The target was a chemoreceptor zinc-binding protein from Pseudomonadota, possibly a single domain of it. The site was a helical face with a hydrophobic middle and polar and charged edges.

Target sequence: MSAFFFQRINDHIQYLNRLQRALDKAEDFTCSTCHECKLGIWFDQEGKDEVTACGMDPQALAEPHTAFHDACFRALECRHAGDAAGERAAITEMYKHSNTLINLLMELDKAGQAKK

Starting 63-residue minibinder: QSSEEIFSIWDEASKEIEKASDSEKKKIAKKALEEMKKIPVEGEFELEFFKQLFKTLLYFKNH

Here is the predicted structure of the unmutated complex.
């Protein structure tokens, strides 16, 4: 149980690192949707029920997760359009939603530990 | 770029933390955070995000 949410947090950090490197080096990057990463696959299949069992509204987790992926797409769209201000704003939103998401995953891990 | 440097510090520190004793883990994380603070960051959320990364790693290594 405890390893699962750490692995999902680390997956997220590695994705963000790869995207940030691509942005910094002007390299190609293919964004995934919130349904294509391991967290999204788990959430779509079993995670809504598990989140509910921990006392959290599944939408509270889904909203920042979706918003993160949407901000990633927007950052790349702005970069390709030459919109530096829009790109900076989207990157700020990426990190904001990442912070929210990671806090919620830690809360889920804590809630799972407390029920044991 | 400055974000690349921050992620490099994270990657190095996380590798060291996985090998270290519990008392050394906090020291490594604290040193890495101090190094990150020296790097100019344009977004306030980016800095707070990296502080959260090390808190998260220490949490899971102790649980």
């Amino acid at each position: 149980m405890s390893a699962f949410f750490f692995q999902r947090i680390n997956d997220h950090i590695q994705y963000l690192n790869r995207l940030q490197r691509a942005l910094d080096k002007a390299e190609d990057f293919t964004c995934s949707t919130c349904h294509e990463c391991k967290l999204g696959i788990w959430f779509d299949q079993e995670g809504k029920d598990e989140v509910t069992a921990c006392g959290m509204d599944p939408q509270a987790l889904a909203e920042p997760h979706t918003a993160f992926h949407d901000a990633c797409f927007r950052a790349l769209e702005c970069r390709h359009a030459g919109d530096a201000a829009g790109e900076r704003a989207a990157i700020t939103e990426m990190y904001k939603h990442s912070n929210t998401l990671i806090n919620l995953l830690m809360e889920l891990d804590k809630a799972g530990q407390a029920k044991k | 770029q400055s974000s690349e440097e921050i992620f490099s510090i994270w990657d190095e520190a996380s590798k060291e933390i996985e090998k270290a004793s519990d008392s050394e883990k906090k020291k490594i994380a604290k040193k890495a955070l101090e190094e990150m603070k020296k790097i100019p960051v344009e977004g306030e959320f980016e800095l707070e995000f990296f502080k959260q990364l090390f808190k998260t790693l220490l949490y899971f290594k102790n649980h």

All structures and outcomes here were predicted by computer rather than measured. The binder initially docked mainly through helices 1 and 3. Each candidate was built on, and compared with, the best design so far, which I'll call the parent.

The first candidate combined E46K and F60Q, and its predicted binding was judged worse. In the parent, binder Glu46 formed a salt bridge with target Arg88, while binder Phe60 lay against target Phe5, Phe6, Ile9 and Asp109. The variant could not be placed reliably, but either charge repulsion or the loss of aromatic packing could have hurt.

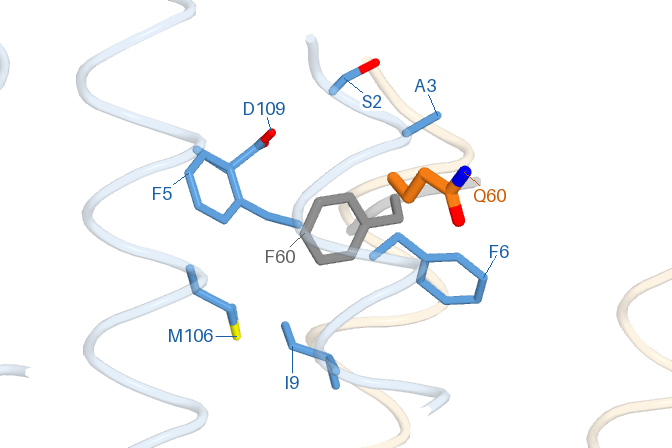
F60Q overlaid on the parent's pose near target Phe5, Phe6 and Ile9, with the old side chain gray, the new one orange and target residues blue. These views use one predicted model apiece and draw its polar contacts as dashes; the text counts only contacts that most of the models share.

Q52Y was evaluated next, and the prediction was unfavorable. Binder Gln52, on helix 3, had touched target Ile102 and hydrogen-bonded to Asn103. No trustworthy pose emerged with tyrosine, so a poor fit for its large, rigid ring is only an inference.

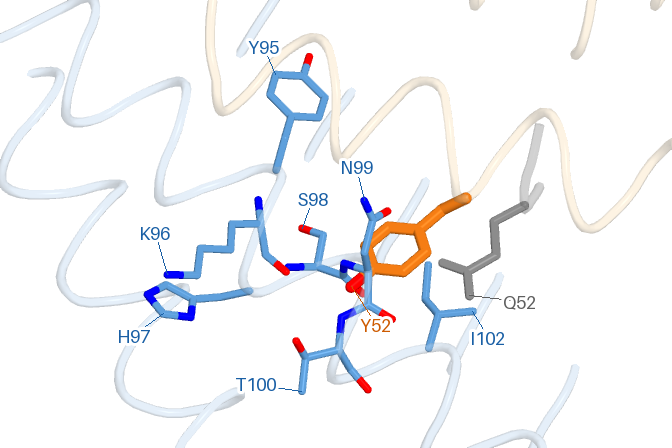
Q52Y overlaid on the parent's pose, beside target Tyr95, Ser98, Asn99 and Ile102.

L57F with F60Y was expected to weaken binding. Binder Leu57 and Phe60, late in helix 3, both leaned on target Phe6. Enlarging both may have crowded that patch in the starting arrangement, although the variant's placement was too uncertain to tell.

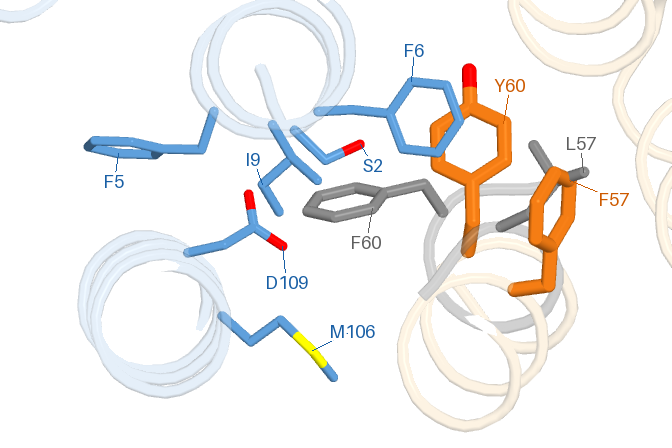
L57F and F60Y near target Phe5, Phe6, Ile9 and Met106.

The E46P and F60W candidate was predicted to bind worse than the parent, and it had no dependable pose. Proline removed the charge that paired with target Arg88 and may have distorted helix 3, since it lacks a backbone NH. Tryptophan also needed more room beside target Phe5 and Phe6.

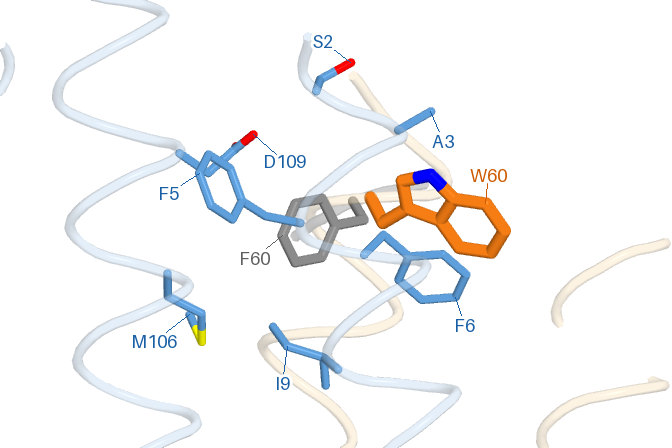
F60W overlaid on the parent's pose, near target Phe5, Phe6, Ile9 and Asp109.

For S3R, the computed call was strongly favorable, and this candidate became the parent. Binder Ser3, early in helix 1, had touched target Gln20 and hydrogen-bonded to Asp24. Arginine kept the Gln20 contact, made a salt bridge with Asp24, hydrogen-bonded to target Asn17 and lay along Arg21. Its reach and charge apparently suited this polar edge. The pose also shifted: binder Trp10 gained target Phe6 and Asn10, while helix 3 gave up some packing.

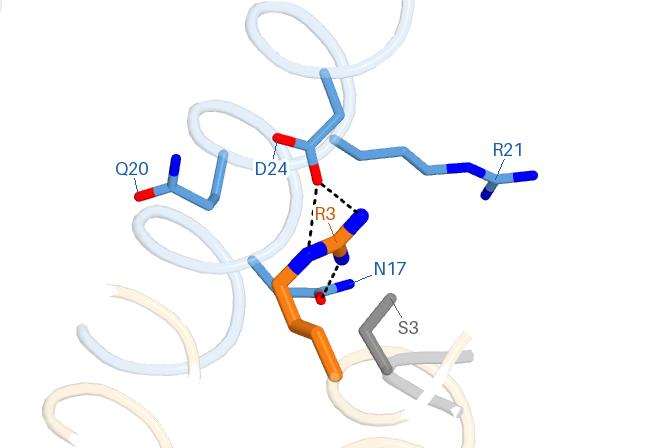
S3R with target Asn17, Gln20, Arg21 and Asp24, the old binder overlaid on the new pose.

There was reason to expect much weaker binding from E4F with E48M. Binder Glu4 had formed a salt bridge with target Arg21, which phenylalanine only grazed, whereas binder Met48 still met target Tyr95. The binder shifted, and its Trp10 lost the newly gained contacts. The broken salt bridge is a plausible cause, though it wasn't isolated.

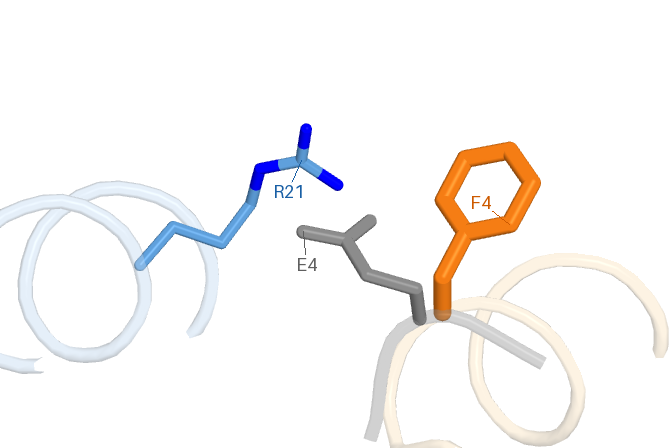
E4F beside target Arg21.

Q52L with F60Y was judged better in predicted binding, and both substitutions were carried forward. Binder Leu52 retained glutamine's contacts with target Ser98, Asn99 and Ile102 and added Tyr95. Binder Tyr60 touched target Met1 and Phe6, as phenylalanine had. Leucine plausibly suited the partly nonpolar surface better than an amide did, but the gain belongs to the pair.

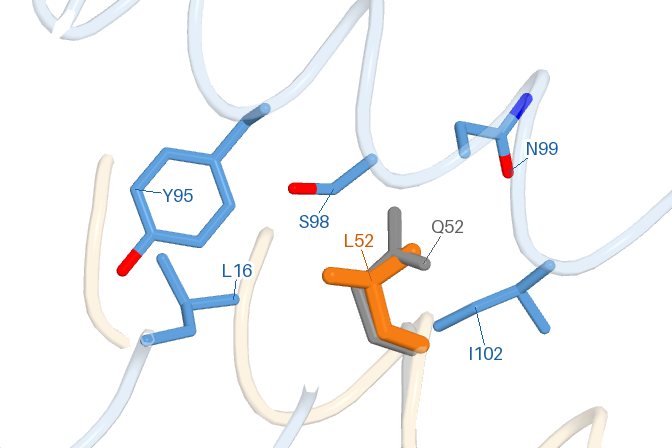
Q52L among target Leu16, Tyr95, Ser98, Asn99 and Ile102.

R3S and D22P were evaluated together, and the prediction was very unfavorable. Serine kept none of binder Arg3's network around target Asn17 and Asp24. In helix 2, proline removed binder Asp22's hydrogen bond to the backbone of target Met1. The result fitted arginine's earlier benefit, though proline may have added a cost of its own.

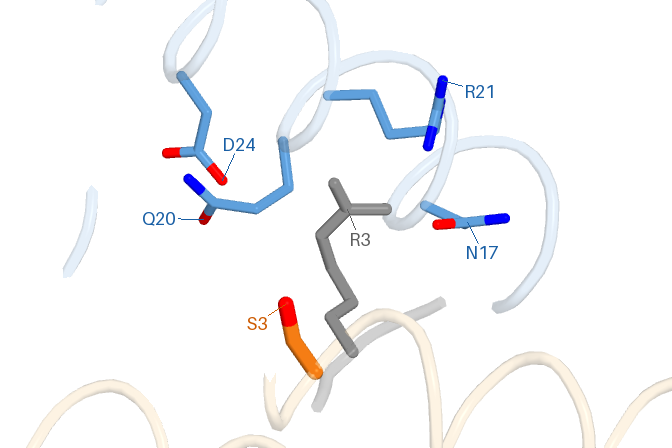
R3S near target Asn17, Gln20, Arg21 and Asp24.

W10Y with T56I was expected to leave binding about the same, so the parent stayed. On helix 1, binder Tyr10 held on to target Asn10 and Ile13 but lost tryptophan's contacts with Phe6 and Ile9. On helix 3, binder Ile56 reached target Ile13 and Ile102 as well as Ile9, which threonine already touched. A packing loss and a packing gain may have cancelled.

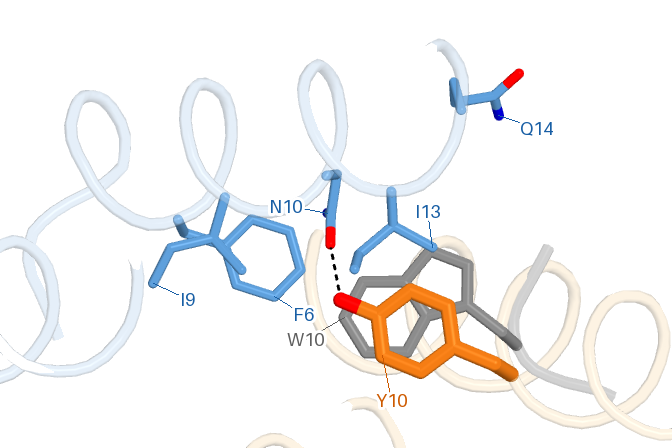
W10Y with target Phe6, Ile9, Asn10 and Ile13.

The E48D and Y59V candidate came out far worse in modelled binding. Binder Glu48 had rested on target Tyr95, while binder Tyr59 had contacted target Met106 and Lys110 and hydrogen-bonded to Asp109. Both replacements were shorter, and valine had no hydroxyl to offer. Without a credible pose, lost reach remains a guess.

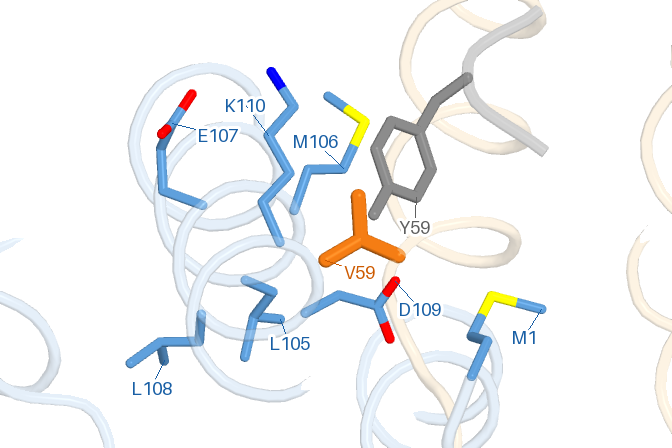
Y59V overlaid on the parent's pose, near target Met106, Asp109 and Lys110.

L52H was assessed alone, and the computed verdict was strongly unfavorable. Histidine kept leucine's contacts with target Ser98, Asn99 and Ile102, traded Tyr95 for Leu16 and even hydrogen-bonded to Ser98. Elsewhere, binder Phe7 lost target Ile13. Those changes hardly explain so large a drop; perhaps burying a polar ring cost more than the hydrogen bond repaid.

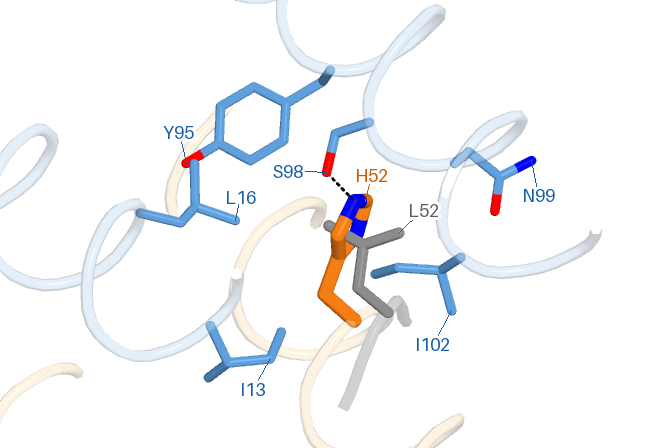
L52H among target Leu16, Tyr95, Ser98, Asn99 and Ile102.

R3N with I17N was expected to make binding much weaker. Binder Asn3 hydrogen-bonded to target Gln20 and Tyr95 but could not replace the salt bridge to Asp24. Farther along helix 1, the second substitution removed binder Ile17's packing against target Phe6. The pose moved, possibly because the helix had loosened at both ends.

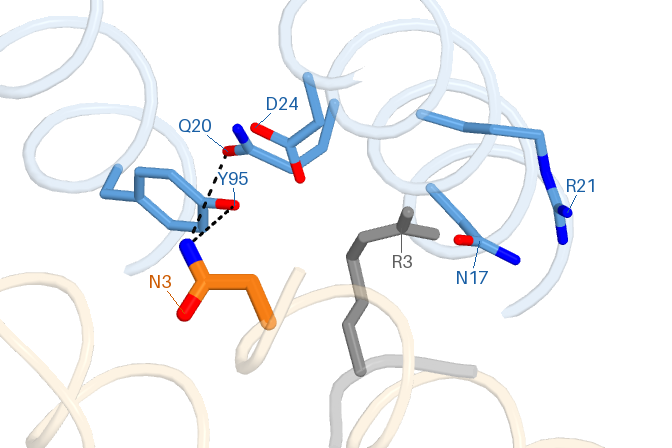
R3N with target Asn17, Gln20, Asp24 and Tyr95.

Compared with the parent, E44D with L52Y was predicted to bind far worse, and its docking was unresolved. Shortening binder Glu44 could have strained its salt bridge with target Arg88. Tyrosine replaced the leucine beside target Ile102, and the earlier tyrosine and histidine results suggested that this spot tolerated polar rings poorly.

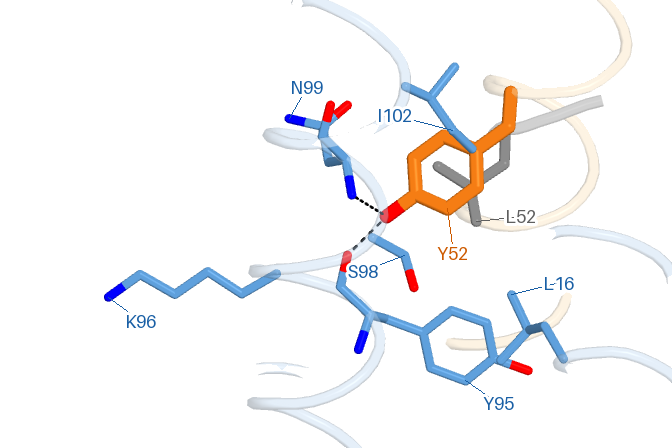
L52Y near target Leu16, Tyr95, Asn99 and Ile102.

T56I with L57F received a favorable prediction and became the new parent. Binder Ile56 again extended from target Ile9 to Ile13 and Ile102, and binder Phe57 reached target Phe6, whereas Leu57 no longer had any lasting contact. Binder Leu52 also exchanged target Tyr95 for Ile13. Fuller coverage of the hydrophobic middle probably helped, though neither substitution was tested alone. The binder now carried both Phe57 and Tyr60, a pair that had fared worse in the starting design, so context evidently mattered.

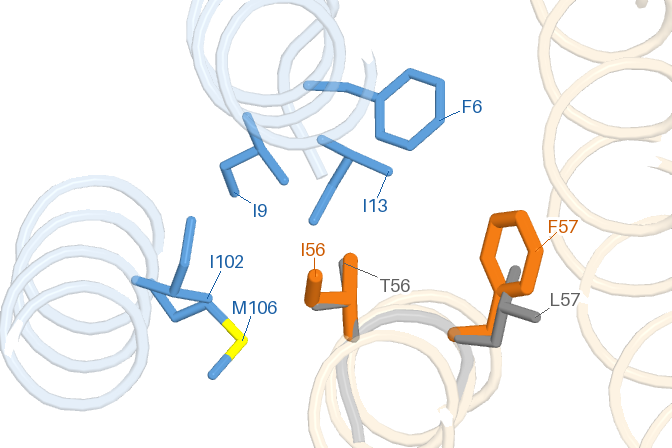
T56I and L57F with target Phe6, Ile9, Ile13 and Ile102.

Much weaker binding was expected from L53H with K55R. In the parent's helix 3, Leu53 sat on target Ile13, and Lys55 hydrogen-bonded to target Asn99 and Asn103. I would suspect the polar histidine facing a hydrophobic surface, but there was no reliable pose to check.

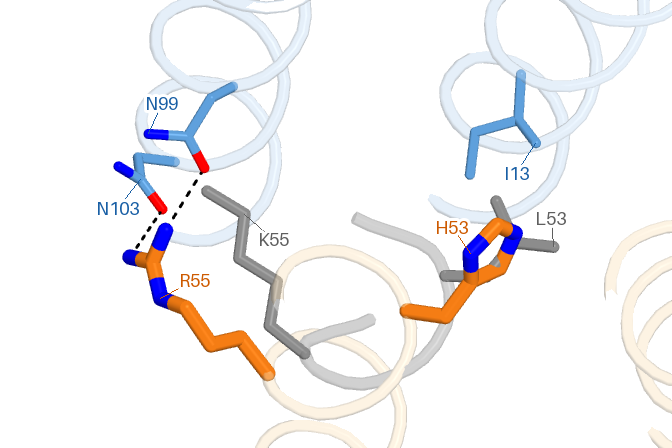
L53H and K55R near target Ile13, Asn99 and Asn103.

The K55D and Y60M candidate was judged far worse in predicted binding. It docked differently, with neither new side chain in stable contact. Aspartate could not donate lysine's hydrogen bonds to target Asn99 and Asn103, and methionine gave up the ring that had met target Met1 and Phe6. Either loss might have dislodged helix 3.

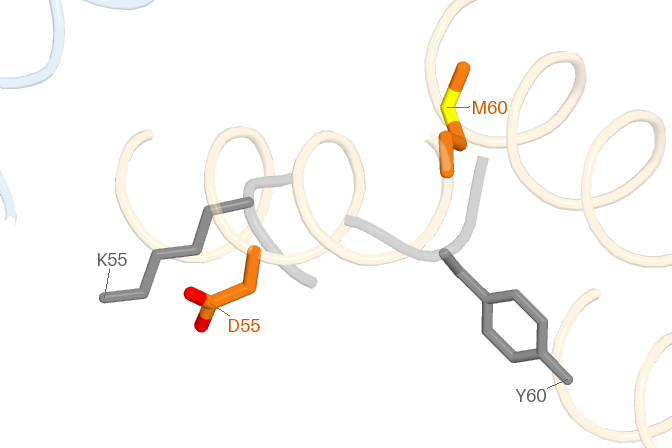
K55D and Y60M, with the old binder overlaid on the new pose.

For E48H with Y59L, the computed effect on binding was unfavorable. Binder His48 preserved the contact with target Tyr95. Binder Leu59, however, kept only its packing against target Met106, losing tyrosine's hydrogen bonds to Asp109 and the nearby backbone. Binder Ile56 and Phe57 also lost target Ile9 and Phe6, respectively. As with valine, a purely hydrophobic side chain seemed insufficient at position 59, though both came with a change at 48.

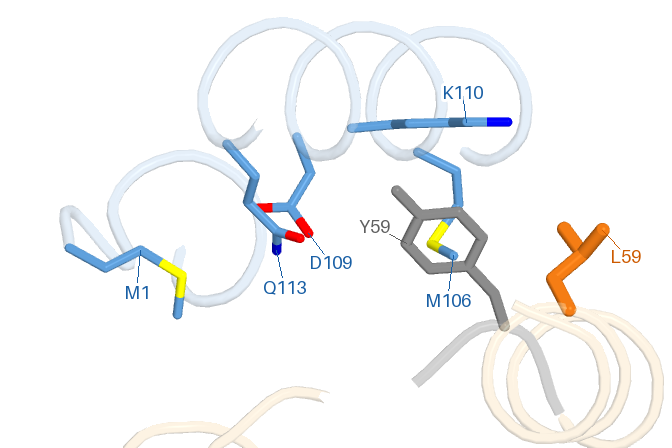
Y59L with target Met1, Met106, Asp109 and Lys110.

There was reason to expect that E44Y with K55R would weaken binding. Binder Tyr44 merely brushed target Thr92, where glutamate had paired with Arg88. Binder Arg55 retained the hydrogen bonds to target Asn99 and Asn103 and added Met106. That points tentatively to the missing salt bridge, although binder Phe57 also slipped off target Phe6.

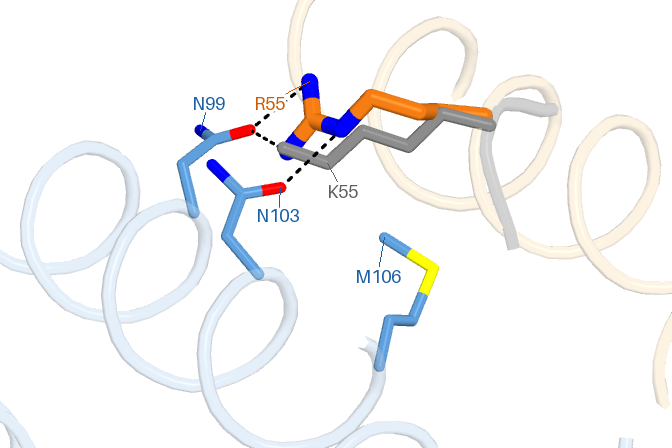
K55R with target Asn99, Asn103 and Met106.

The E4K and D11Y candidate was predicted to bind far worse than the parent. Reversing binder Glu4's charge removed its salt bridge to target Arg21, and tyrosine replaced binder Asp11's hydrogen bond to target Gln14 with a glancing touch. Binder Trp10 and Phe57 lost packing too, suggesting that these polar contacts helped seat the aromatic residues.

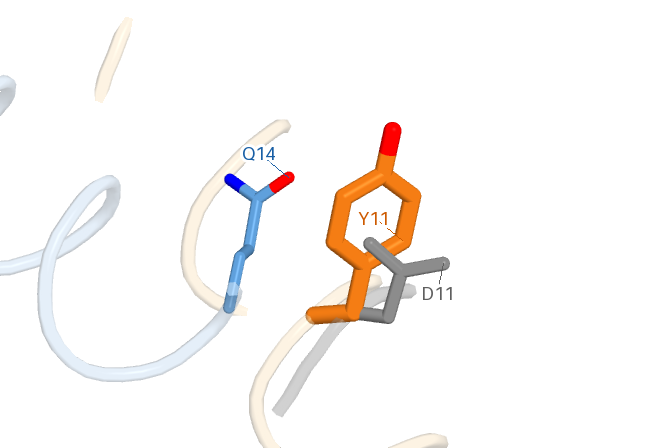
D11Y beside target Gln14.

The best design overall carried S3R, Q52L, T56I, L57F and F60Y. It was predicted to bind far better than the start, with a confidently modelled interface.

Final sequence: QSREEIFSIWDEASKEIEKASDSEKKKIAKKALEEMKKIPVEGEFELEFFKLLFKIFLYYKNH

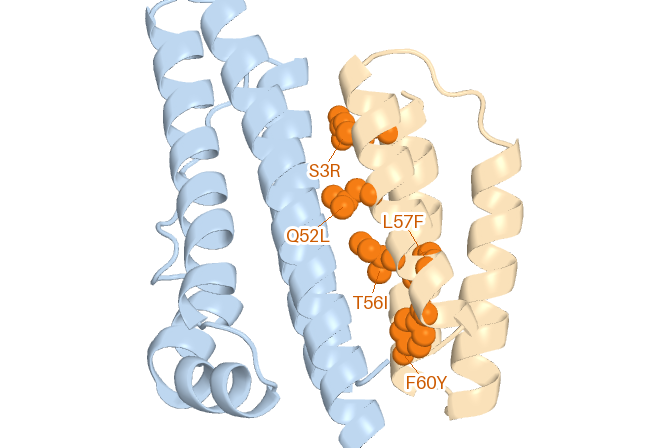
The final complex, with the target pale blue, the binder pale orange and side chains that differ from the start as orange spheres.

For this target, the predictions favored hydrophobic coverage of its Phe6, Ile9, Ile13 and Ile102. The binder supplied that through Phe7, Trp10 and Ile17 on helix 1, and through aliphatic Leu52, Leu53 and Ile56 and aromatic Phe49, Phe57 and Tyr60 on helix 3.

Around that patch, they favored matched polar partners. The clearest case was binder Arg3 reaching target Asp24 and Asn17. Paired substitutions gave less direct support for binder glutamates at 4 and 44 facing target Arg21 and Arg88, binder Asp11 facing target Gln14, binder Lys55 donating to target Asn99 and Asn103, and binder Tyr59 bonding to target Asp109.

The firmest things to avoid were histidine and tyrosine at binder position 52, each disfavored on its own. Candidates that removed the edge salt bridges, shortened binder Tyr59 or put polar residues at binder positions 17 or 53 were also predicted to bind worse, though a second substitution may have shared the blame each time.